Fitting a helical minibinder to an actinomycete oxidoreductase

This site on an NAD(P)-dependent oxidoreductase from Actinomycetes poses an awkward chemical problem. Its loops and short helices mix prolines and leucines with charged and polar side chains, so a binder must cover greasy patches without stranding charges. Ours has 63 residues and presents two helices. Every structure and outcome here is computed, not measured.

Target sequence: MITGAAGGVADQLRPRLRRPGRTLRLLDVRPPAEPAGASEELVIGSIIDVDELTAACRDIDAVIHLGGESREAPAEDVLRSNAYGTWCVLEAARRAGTSRVVIASSSHAVGFVRTAEAPVPADVPGRADTLYGWSKIAAEAAGRLYHDRYGMDVICLRIGTWRVRPTTPRELATWLSPDDGARLIEACLAATSPGYRVMWGISRNTRRWCSLAEGEAIGYVPRDDAERYAGELIARSGAPDITSDPQVARIGGTWCHLPLGVRHAATPHPVRDGCAPLEGSSDQHLRH

Starting binder: LTKAEEARLKREEHEERIRRIQAEYYESGEGPTEEAADDRAFDNEEQLTAAIREFEAELEALQ

Folding the sequences together gives this model.
């Protein structure tokens, strides 16, 4: 089951996760822009309603939890959606007998870690840059709790920048391509008894700060490299100085300076190369 | 004003400047093409970087 199934990440994953004998159950508060196909099931529901989620988890082998707030917002909103909502997903999975949950965490859970510490282990202690990042640390902790108490397999993905192509010099380090995002999720679904794990969600970027070793240990083999775009991005502003440039000196980049609790409108970034198949769609949205 | 009071005022100004940069970026939308949207994301990151560098220099000058 995919939570946040009406979001841009889910739009990229759904066609890439299609397999013979696999059913994707799609859960969101609203229908996805691309209607459910023959191998998909739509469920309208909220990640903050544990009873609805328990019913939605019936006959589900694994949950891919993408739903929640995807950017900075007031504390009560990010904690309710990302912390409480993750608990609802874990508890619903436990009640339904679903033993595997993949949690969409973030590099912003550790945004104040300096990139000079590269290669940064995937399980580096939480050092959030925002209330959003804090809410993702809370989600990870809930995942560990349910592993330790109930023996559930819980994989937390500290996702970099999930988009069709990198658009800034920082993203040369943090990029996660849609194809590698699908490879990452497939590795999480295929892993034998992974237990509780934290992994970086990045492509095989030449300029990466973050370790790929944790993902490789469960069979994640990223194939894309943001470096193919480096000439274009560096020619516009030069290579950023890793010691002094705010966008690359810390994992969180400029998010380390965002005013806490300030919400903005939807992110103005396309999800798809040269085409937006539906009006108003955004490439970076994770849905509740 | 004490140094501590000046630093507090500089942080308040900086936070307000970052808020305005981001409000403008999100309000103006993606633009007519994927290239225009990518250029806007790049320019937004450069704007934020410049504001942060100015703030850090102002704080350093107060020491």
């Amino acid at each position: 089951m995919i939570t946040g199934a009406a979001g841009g990440v889910a739009d990229q994953l759904r066609p890439r996760l299609r397999r013979p004998g696999r059913t994707l159950r799609l859960l969101d508060v609203r229908p996805p822009a691309e209607p459910a196909g023959a191998s998909e099931e739509l469920v309208i529901g909220s990640i903050i309603d544990v009873d609805e989620l328990t019913a939605a988890c019936r006959d589900i082998d694994a949950v891919i939890h993408l739903g929640g707030e995807s950017r900075e917002a007031p504390a009560e909103d990010v904690l309710r959606s990302n912390a409480y909502g993750t608990w609802c997903v874990l508890e619903a999975a436990r009640r339904a007998g679903t033993s595997r949950v993949v949690i969409a965490s973030s590099s912003h859970a550790v945004g104040f870690v300096r990139t000079a510490e590269a290669p940064v282990p995937a399980d580096v202690p939480g050092r959030a840059d925002t209330l959003y990042g804090w809410s993702k640390i809370a989600a990870e902790a809930a995942g560990r709790l349910y592993h330790d108490r109930y023996g559930m397999d819980v994989i937390c993905l500290r996702i970099g920048t999930w988009r069709v192509r990198p658009t800034t010099p920082r993203e040369l380090a943090t990029w996660l391509s849609p194809d590698d995002g699908a490879r990452l999720i497939e590795a999480c679904l295929a892993a034998t008894s992974p237990g509780y794990r934290v992994m970086w969600g990045i492509s095989r970027n030449t300029r990466r700060w973050c370790s790929l070793a944790e993902g490789e240990a469960i069979g994640y083999v990223p194939r894309d490299d943001a470096e193919r775009y480096a000439g274009e991005l560096i020619a516009r502003s030069g290579a950023p100085d890793i010691t002094s440039d705010p966008q690359v000196a810390r994992i969180g980049g400029t998010w380390c300076h965002l005013p806490l609790g300030v919400r903005h409108a939807a992110t103005p970034h396309p999800v798809r190369d040269g085409c937006a198949p539906l009006e108003g769609s955004s490439d970076q949205h994770l849905r509740h | 004003l004490t140094k501590a009071e000046e630093a507090r005022l500089k942080r308040e100004e900086h936070e307000e400047r970052i808020r305005r940069i981001q409000a403008e970026y999100y309000e103006s939308g993606e633009g007519p093409t994927e290239e225009a949207a990518d250029d806007r994301a790049f320019d937004n990151e450069e704007q934020l970087t410049a504001a942060i560098r100015e703030f850090e220099a102002e704080l350093e000058a107060l020491q």

Each mutant is compared with the parent sequence, meaning the best design so far.

1. Problem: The binder's Phe42 rests against the target's Pro169, Leu233, Arg236 and Ser237. On a budget reserved for improvements, does Phe42→Asp qualify? Solution: It doesn't; predicted binding goes down. Asp42 forms a salt bridge with Arg236 and a hydrogen bond to Ser237 but leaves Pro169 and Leu233. The polar gains probably cannot repay the lost nonpolar contact.

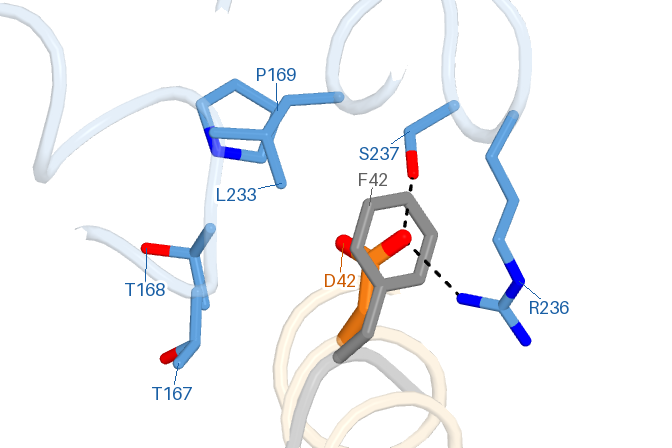
Phe42→Asp near target Pro169, Leu233, Arg236 and Ser237, with the old side chain gray, the new one orange and target residues blue. Here and below, any dashes link polar atoms that lie close in one sampled model; a bond that most other predictions lack is treated as absent in the text.

2. Problem: The binder's Asp38 touches target Thr167, while its Glu56 grazes target Pro246 and His257. What do Asp38→Lys and Glu56→Arg do to the interaction? Solution: They loosen it greatly in the prediction, leaving no reliable binding arrangement. Two acid-to-base swaps may suit this arginine-bearing surface poorly, but their effects cannot be separated.

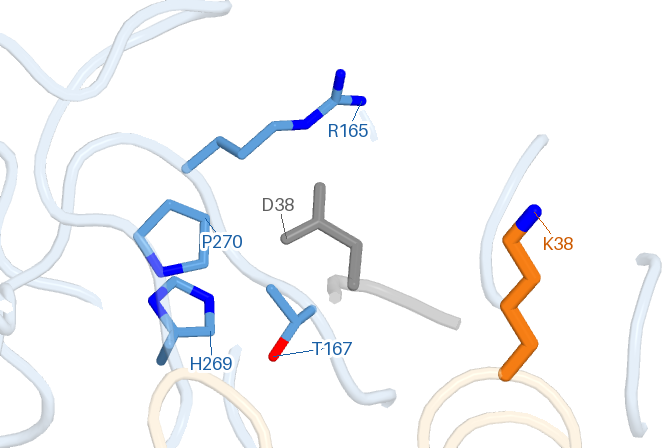
Asp38→Lys, overlaid on the parent's pose, near target Arg165, Thr167, His269 and Pro270.

3. Problem: The binder's Ala23 only brushes target His264. Does Ala23→Glu favor or disfavor binding? Solution: It is predicted to do neither. Glu23 stays just as peripheral, presumably leaving its charge in water.

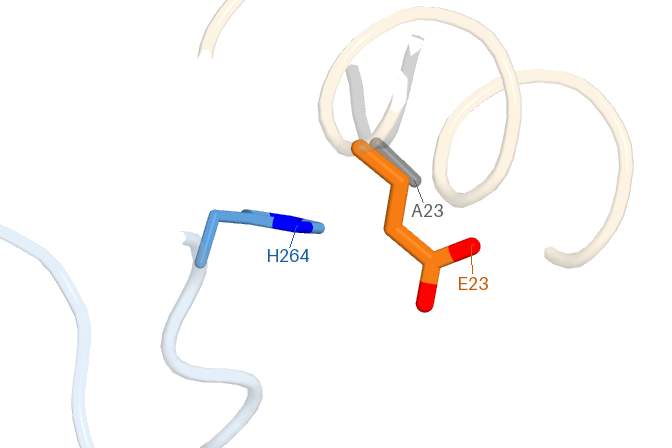
Ala23→Glu beside target His264.

4. Problem: The binder's Asp43 pairs with target Arg236, and its Arg53 pairs with target Asp245 while lying against Pro246. Is the mutant with Asp43→Thr and Arg53→Glu the better binder? Solution: No, it is predicted to be far worse, with no dependable pose. Threonine cannot form a salt bridge, and glutamate would face another acid; either could be responsible.

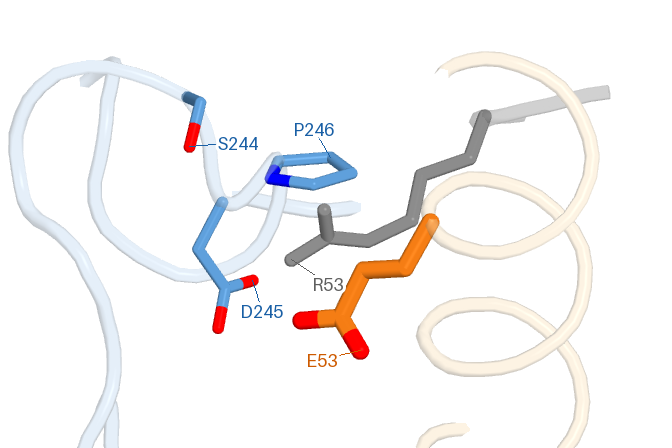
Arg53→Glu near target Ser244, Asp245 and Pro246.

5. Problem: The binder's Tyr25 makes no lasting target contact, while Phe42 covers the target's Pro169–Leu233 patch. Do Tyr25→Lys and Phe42→Tyr together beat the parent sequence? Solution: No, they make a much poorer predicted binder. Lys25 also stays clear of the target. Tyr42 keeps most of the packing and hydrogen-bonds to the Leu233 backbone, but loses Ser237. Elsewhere, binder Tyr26 leaves target Arg71. These modest shifts do not readily explain so large a drop.

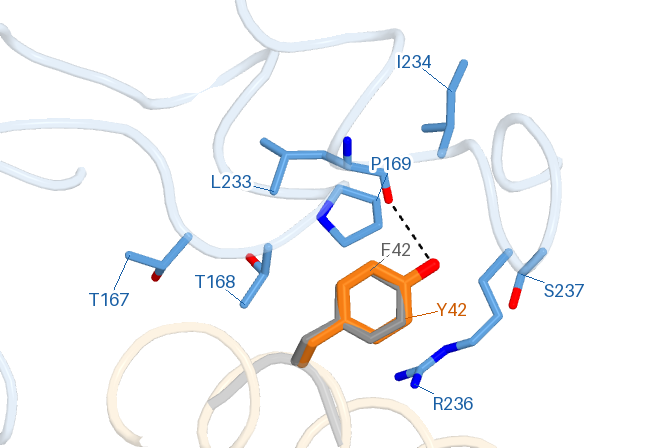
Phe42→Tyr among target Pro169, Leu233, Arg236 and Ser237.

6. Problem: The binder's Glu46 skims target Ser237, and its Arg53 bridges to target Asp245. Do Glu46→Ile and Arg53→Tyr affect binding? Solution: They seem to: predicted binding weakens sharply. Ile46 remains marginal, while Tyr53 lies against target Asp245 and Pro246 without a salt bridge. The missing charge pair is a plausible cause, though this mutant alone cannot establish it.

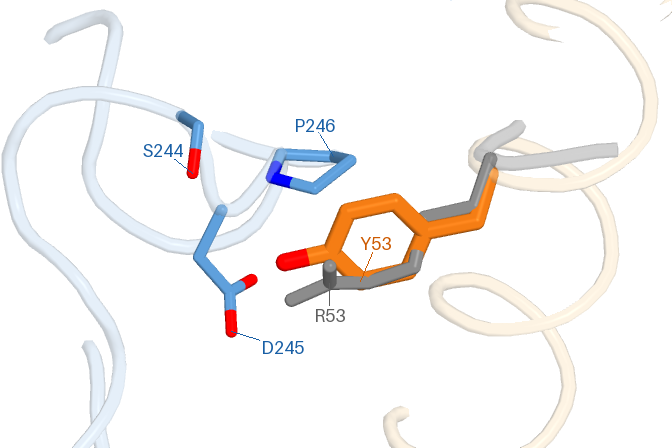
Arg53→Tyr near target Ser244, Asp245 and Pro246.

7. Problem: The binder's Phe42 sits on the target's Pro169–Leu233 patch, and its Leu48 on target Thr254. Is Phe42→Tyr with Leu48→His worth paying for? Solution: It isn't; predicted binding falls steeply, and no convincing pose emerges. Both replacements add polar groups at packing positions, which may be costly. Both mutants containing Tyr42 fare badly, but neither tests it alone.

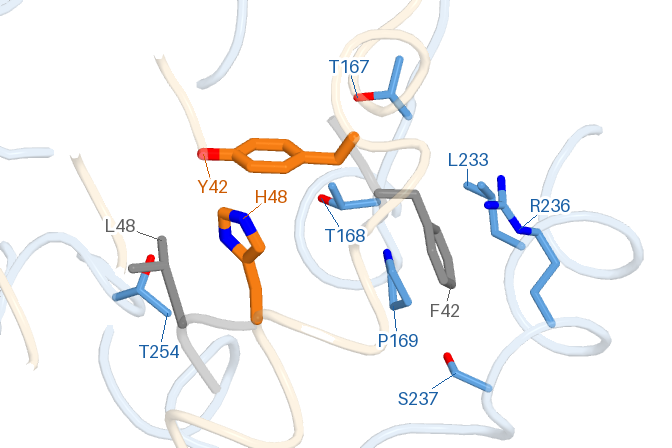
Phe42→Tyr and Leu48→His, overlaid on the parent's pose, near target Pro169, Leu233, Arg236 and Thr254.

8. Problem: The binder's Ala41, in its second helix, lightly touches target Thr167 and Thr168. What does Ala41→Pro do to the interaction? Solution: It loosens the modelled interaction drastically, and the binder finds no trustworthy placement. Proline lacks the backbone NH that helical hydrogen bonding needs, so it probably distorts the helix carrying much of the interface.

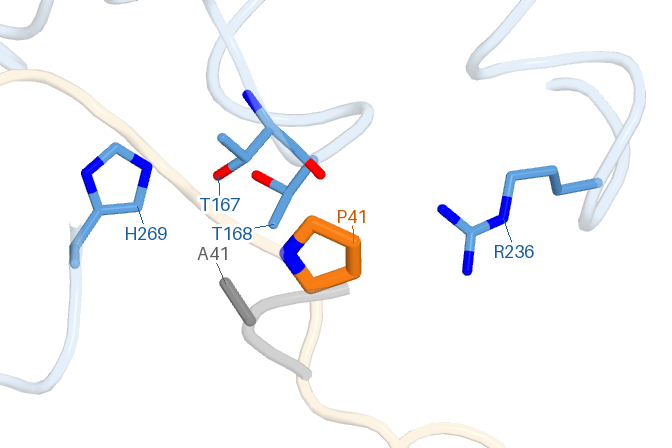
Ala41→Pro, overlaid on the parent's pose, near target Thr167, Thr168, Arg236 and His269.

9. Problem: The binder's Phe42 reaches target Pro169 and Leu233, and its Arg53 pairs with target Asp245. Do Phe42→Thr and Arg53→Gln favor or disfavor binding? Solution: They strongly disfavor it in the prediction. Thr42 touches target Arg236 and hydrogen-bonds to the Thr167 backbone but abandons the nonpolar patch. Gln53 keeps target Pro246 and loses the salt bridge. Both losses could contribute.

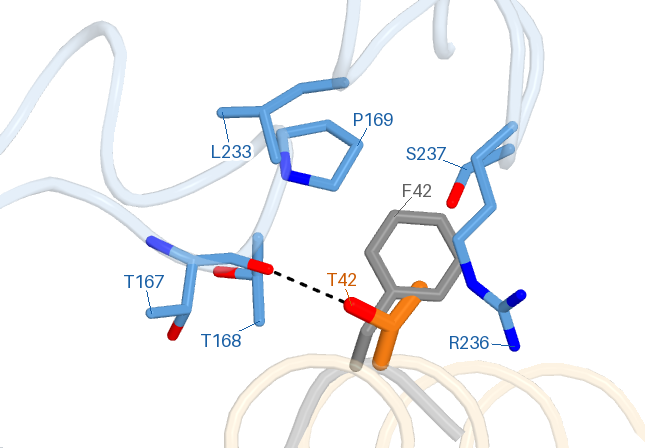
Phe42→Thr near target Thr167, Pro169, Leu233 and Arg236.

10. Problem: The binder's Tyr26 leans on target Arg71, His264 and Thr267, and its Leu48 on target Thr254. Is the mutant with Tyr26→Gln and Leu48→Ile the better binder? Solution: No, it is predicted to be much worse, and its pose is uncertain. Glutamine gives up a broad aromatic face, while isoleucine branches closer to the backbone than leucine. Either might spoil the fit.

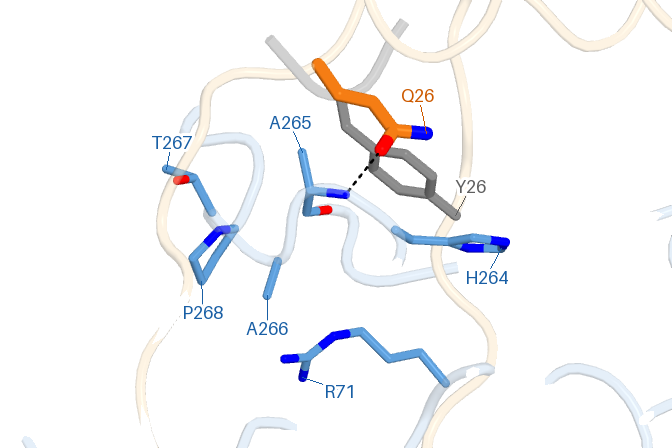
Tyr26→Gln near target Arg71, His264 and Thr267.

11. Problem: The binder's loop residue Glu30 touches target Pro268, His269 and Pro270, while Phe42 occupies the target's nonpolar patch. Do Glu30→Asp and Phe42→Met improve on the parent sequence? Solution: No, the two designs are predicted to be on par. Asp30 loses steady contact, but Met42 retains target Pro169, Leu233 and Arg236. The pose shifts, and binder Glu46 replaces Asp39 as a salt-bridge partner of Arg236. Methionine appears to be a workable hydrophobic substitute, at least in this pairing.

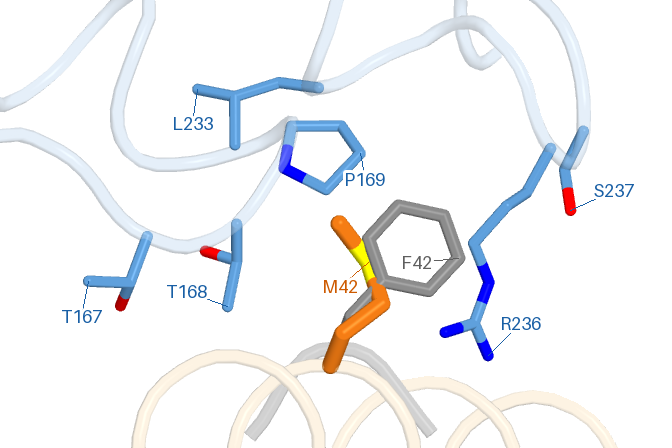
Phe42→Met among target Pro169, Leu233, Arg236 and Ser237.

12. Problem: The binder's Glu46 makes only glancing contact with target Ser237. Does Glu46→Ile alone affect binding? Solution: It seems to: predicted binding improves, and this mutant becomes the parent sequence. Ile46 merely grazes target Ser237 and Gln247, so contacts explain little. Removing an unpaired charge at the interface rim may help. The result also points to Arg53→Tyr as the damaging replacement in mutant 6.

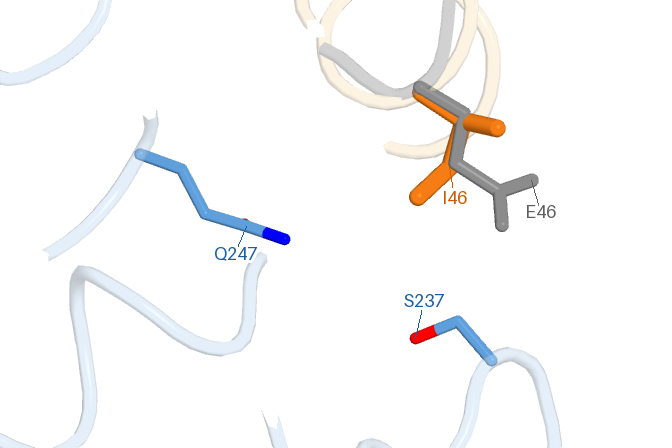
Glu46→Ile beside target Ser237 and Gln247.

13. Problem: The binder's Ile52 nestles among target Pro246, Thr254 and His257. If only improvements get funded, does Ile52→Glu qualify? Solution: It doesn't; predicted binding drops severely, with no credible pose. The likely cost is forcing a carboxylate, which prefers water, into a spot suited to hydrocarbon packing.

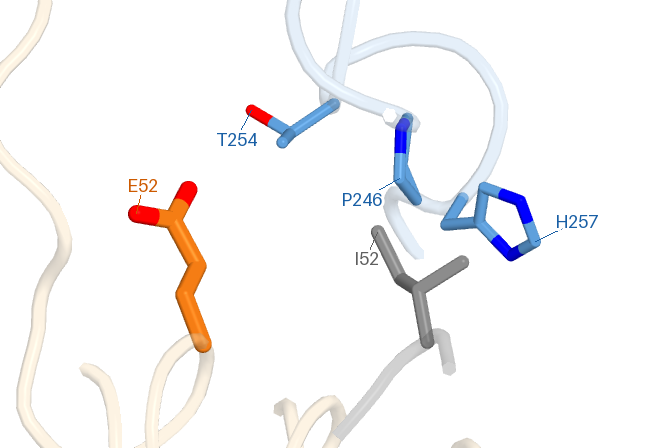
Ile52→Glu, overlaid on the parent's pose, near target Pro246, Thr254 and His257.

14. Problem: In the current parent sequence, Glu34 has no consistent target contact, and Ala41 barely reaches target Thr167 and Thr168. What do Glu34→Gln and Ala41→Tyr do to the interaction? Solution: They are predicted to tighten it, and both are kept. Gln34 remains uninvolved. Tyr41 spreads across target Arg163, Thr167, Thr168 and Glu171, hydrogen-bonding to the last, and binder Phe42 gains contact with Thr168. The ring probably fills space that alanine left empty, although neither replacement is tested alone.

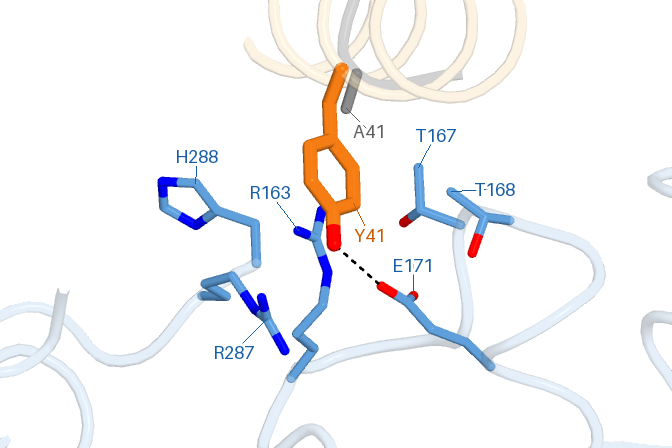
Ala41→Tyr near target Arg163, Thr167, Thr168 and Glu171.

The best design carries Glu34→Gln, Ala41→Tyr and Glu46→Ile. It has a confidently modelled interface and is predicted to bind better than the starting binder.

Final binder: LTKAEEARLKREEHEERIRRIQAEYYESGEGPTQEAADDRYFDNEIQLTAAIREFEAELEALQ

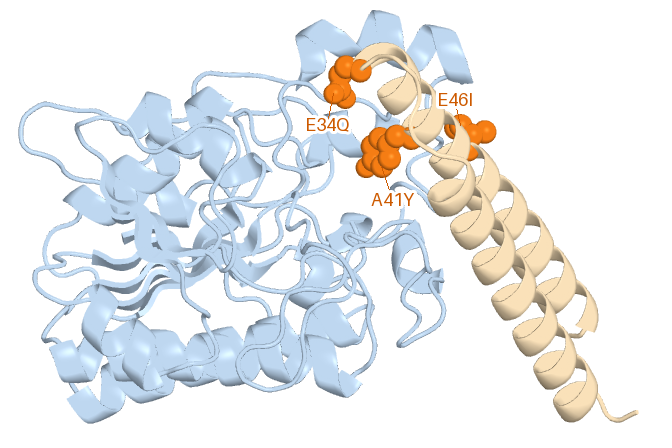
The final complex, with the target pale blue, the binder pale orange and side chains that differ from the start as orange spheres.

What does this target want? The predictions favor an unbroken second helix with hydrophobic side chains at binder position 42, over target Pro169 and Leu233, and at 52, over target Pro246. Tyrosine at 41 appears to extend that surface, and isoleucine beats glutamate at 46. The best model also keeps Leu48 on target Thr254 and the first helix's Tyr26 against target Arg71 and His264, though neither is changed alone.

Around this packing, the predictions favor complementary charges: binder Arg53 for target Asp245 and, with less direct evidence, binder Asp38 for target Arg163 and binder Asp39 and Asp43 for target Arg236. They argue against acids at 42 or 52, proline at 41 and giving up the arginine at 53.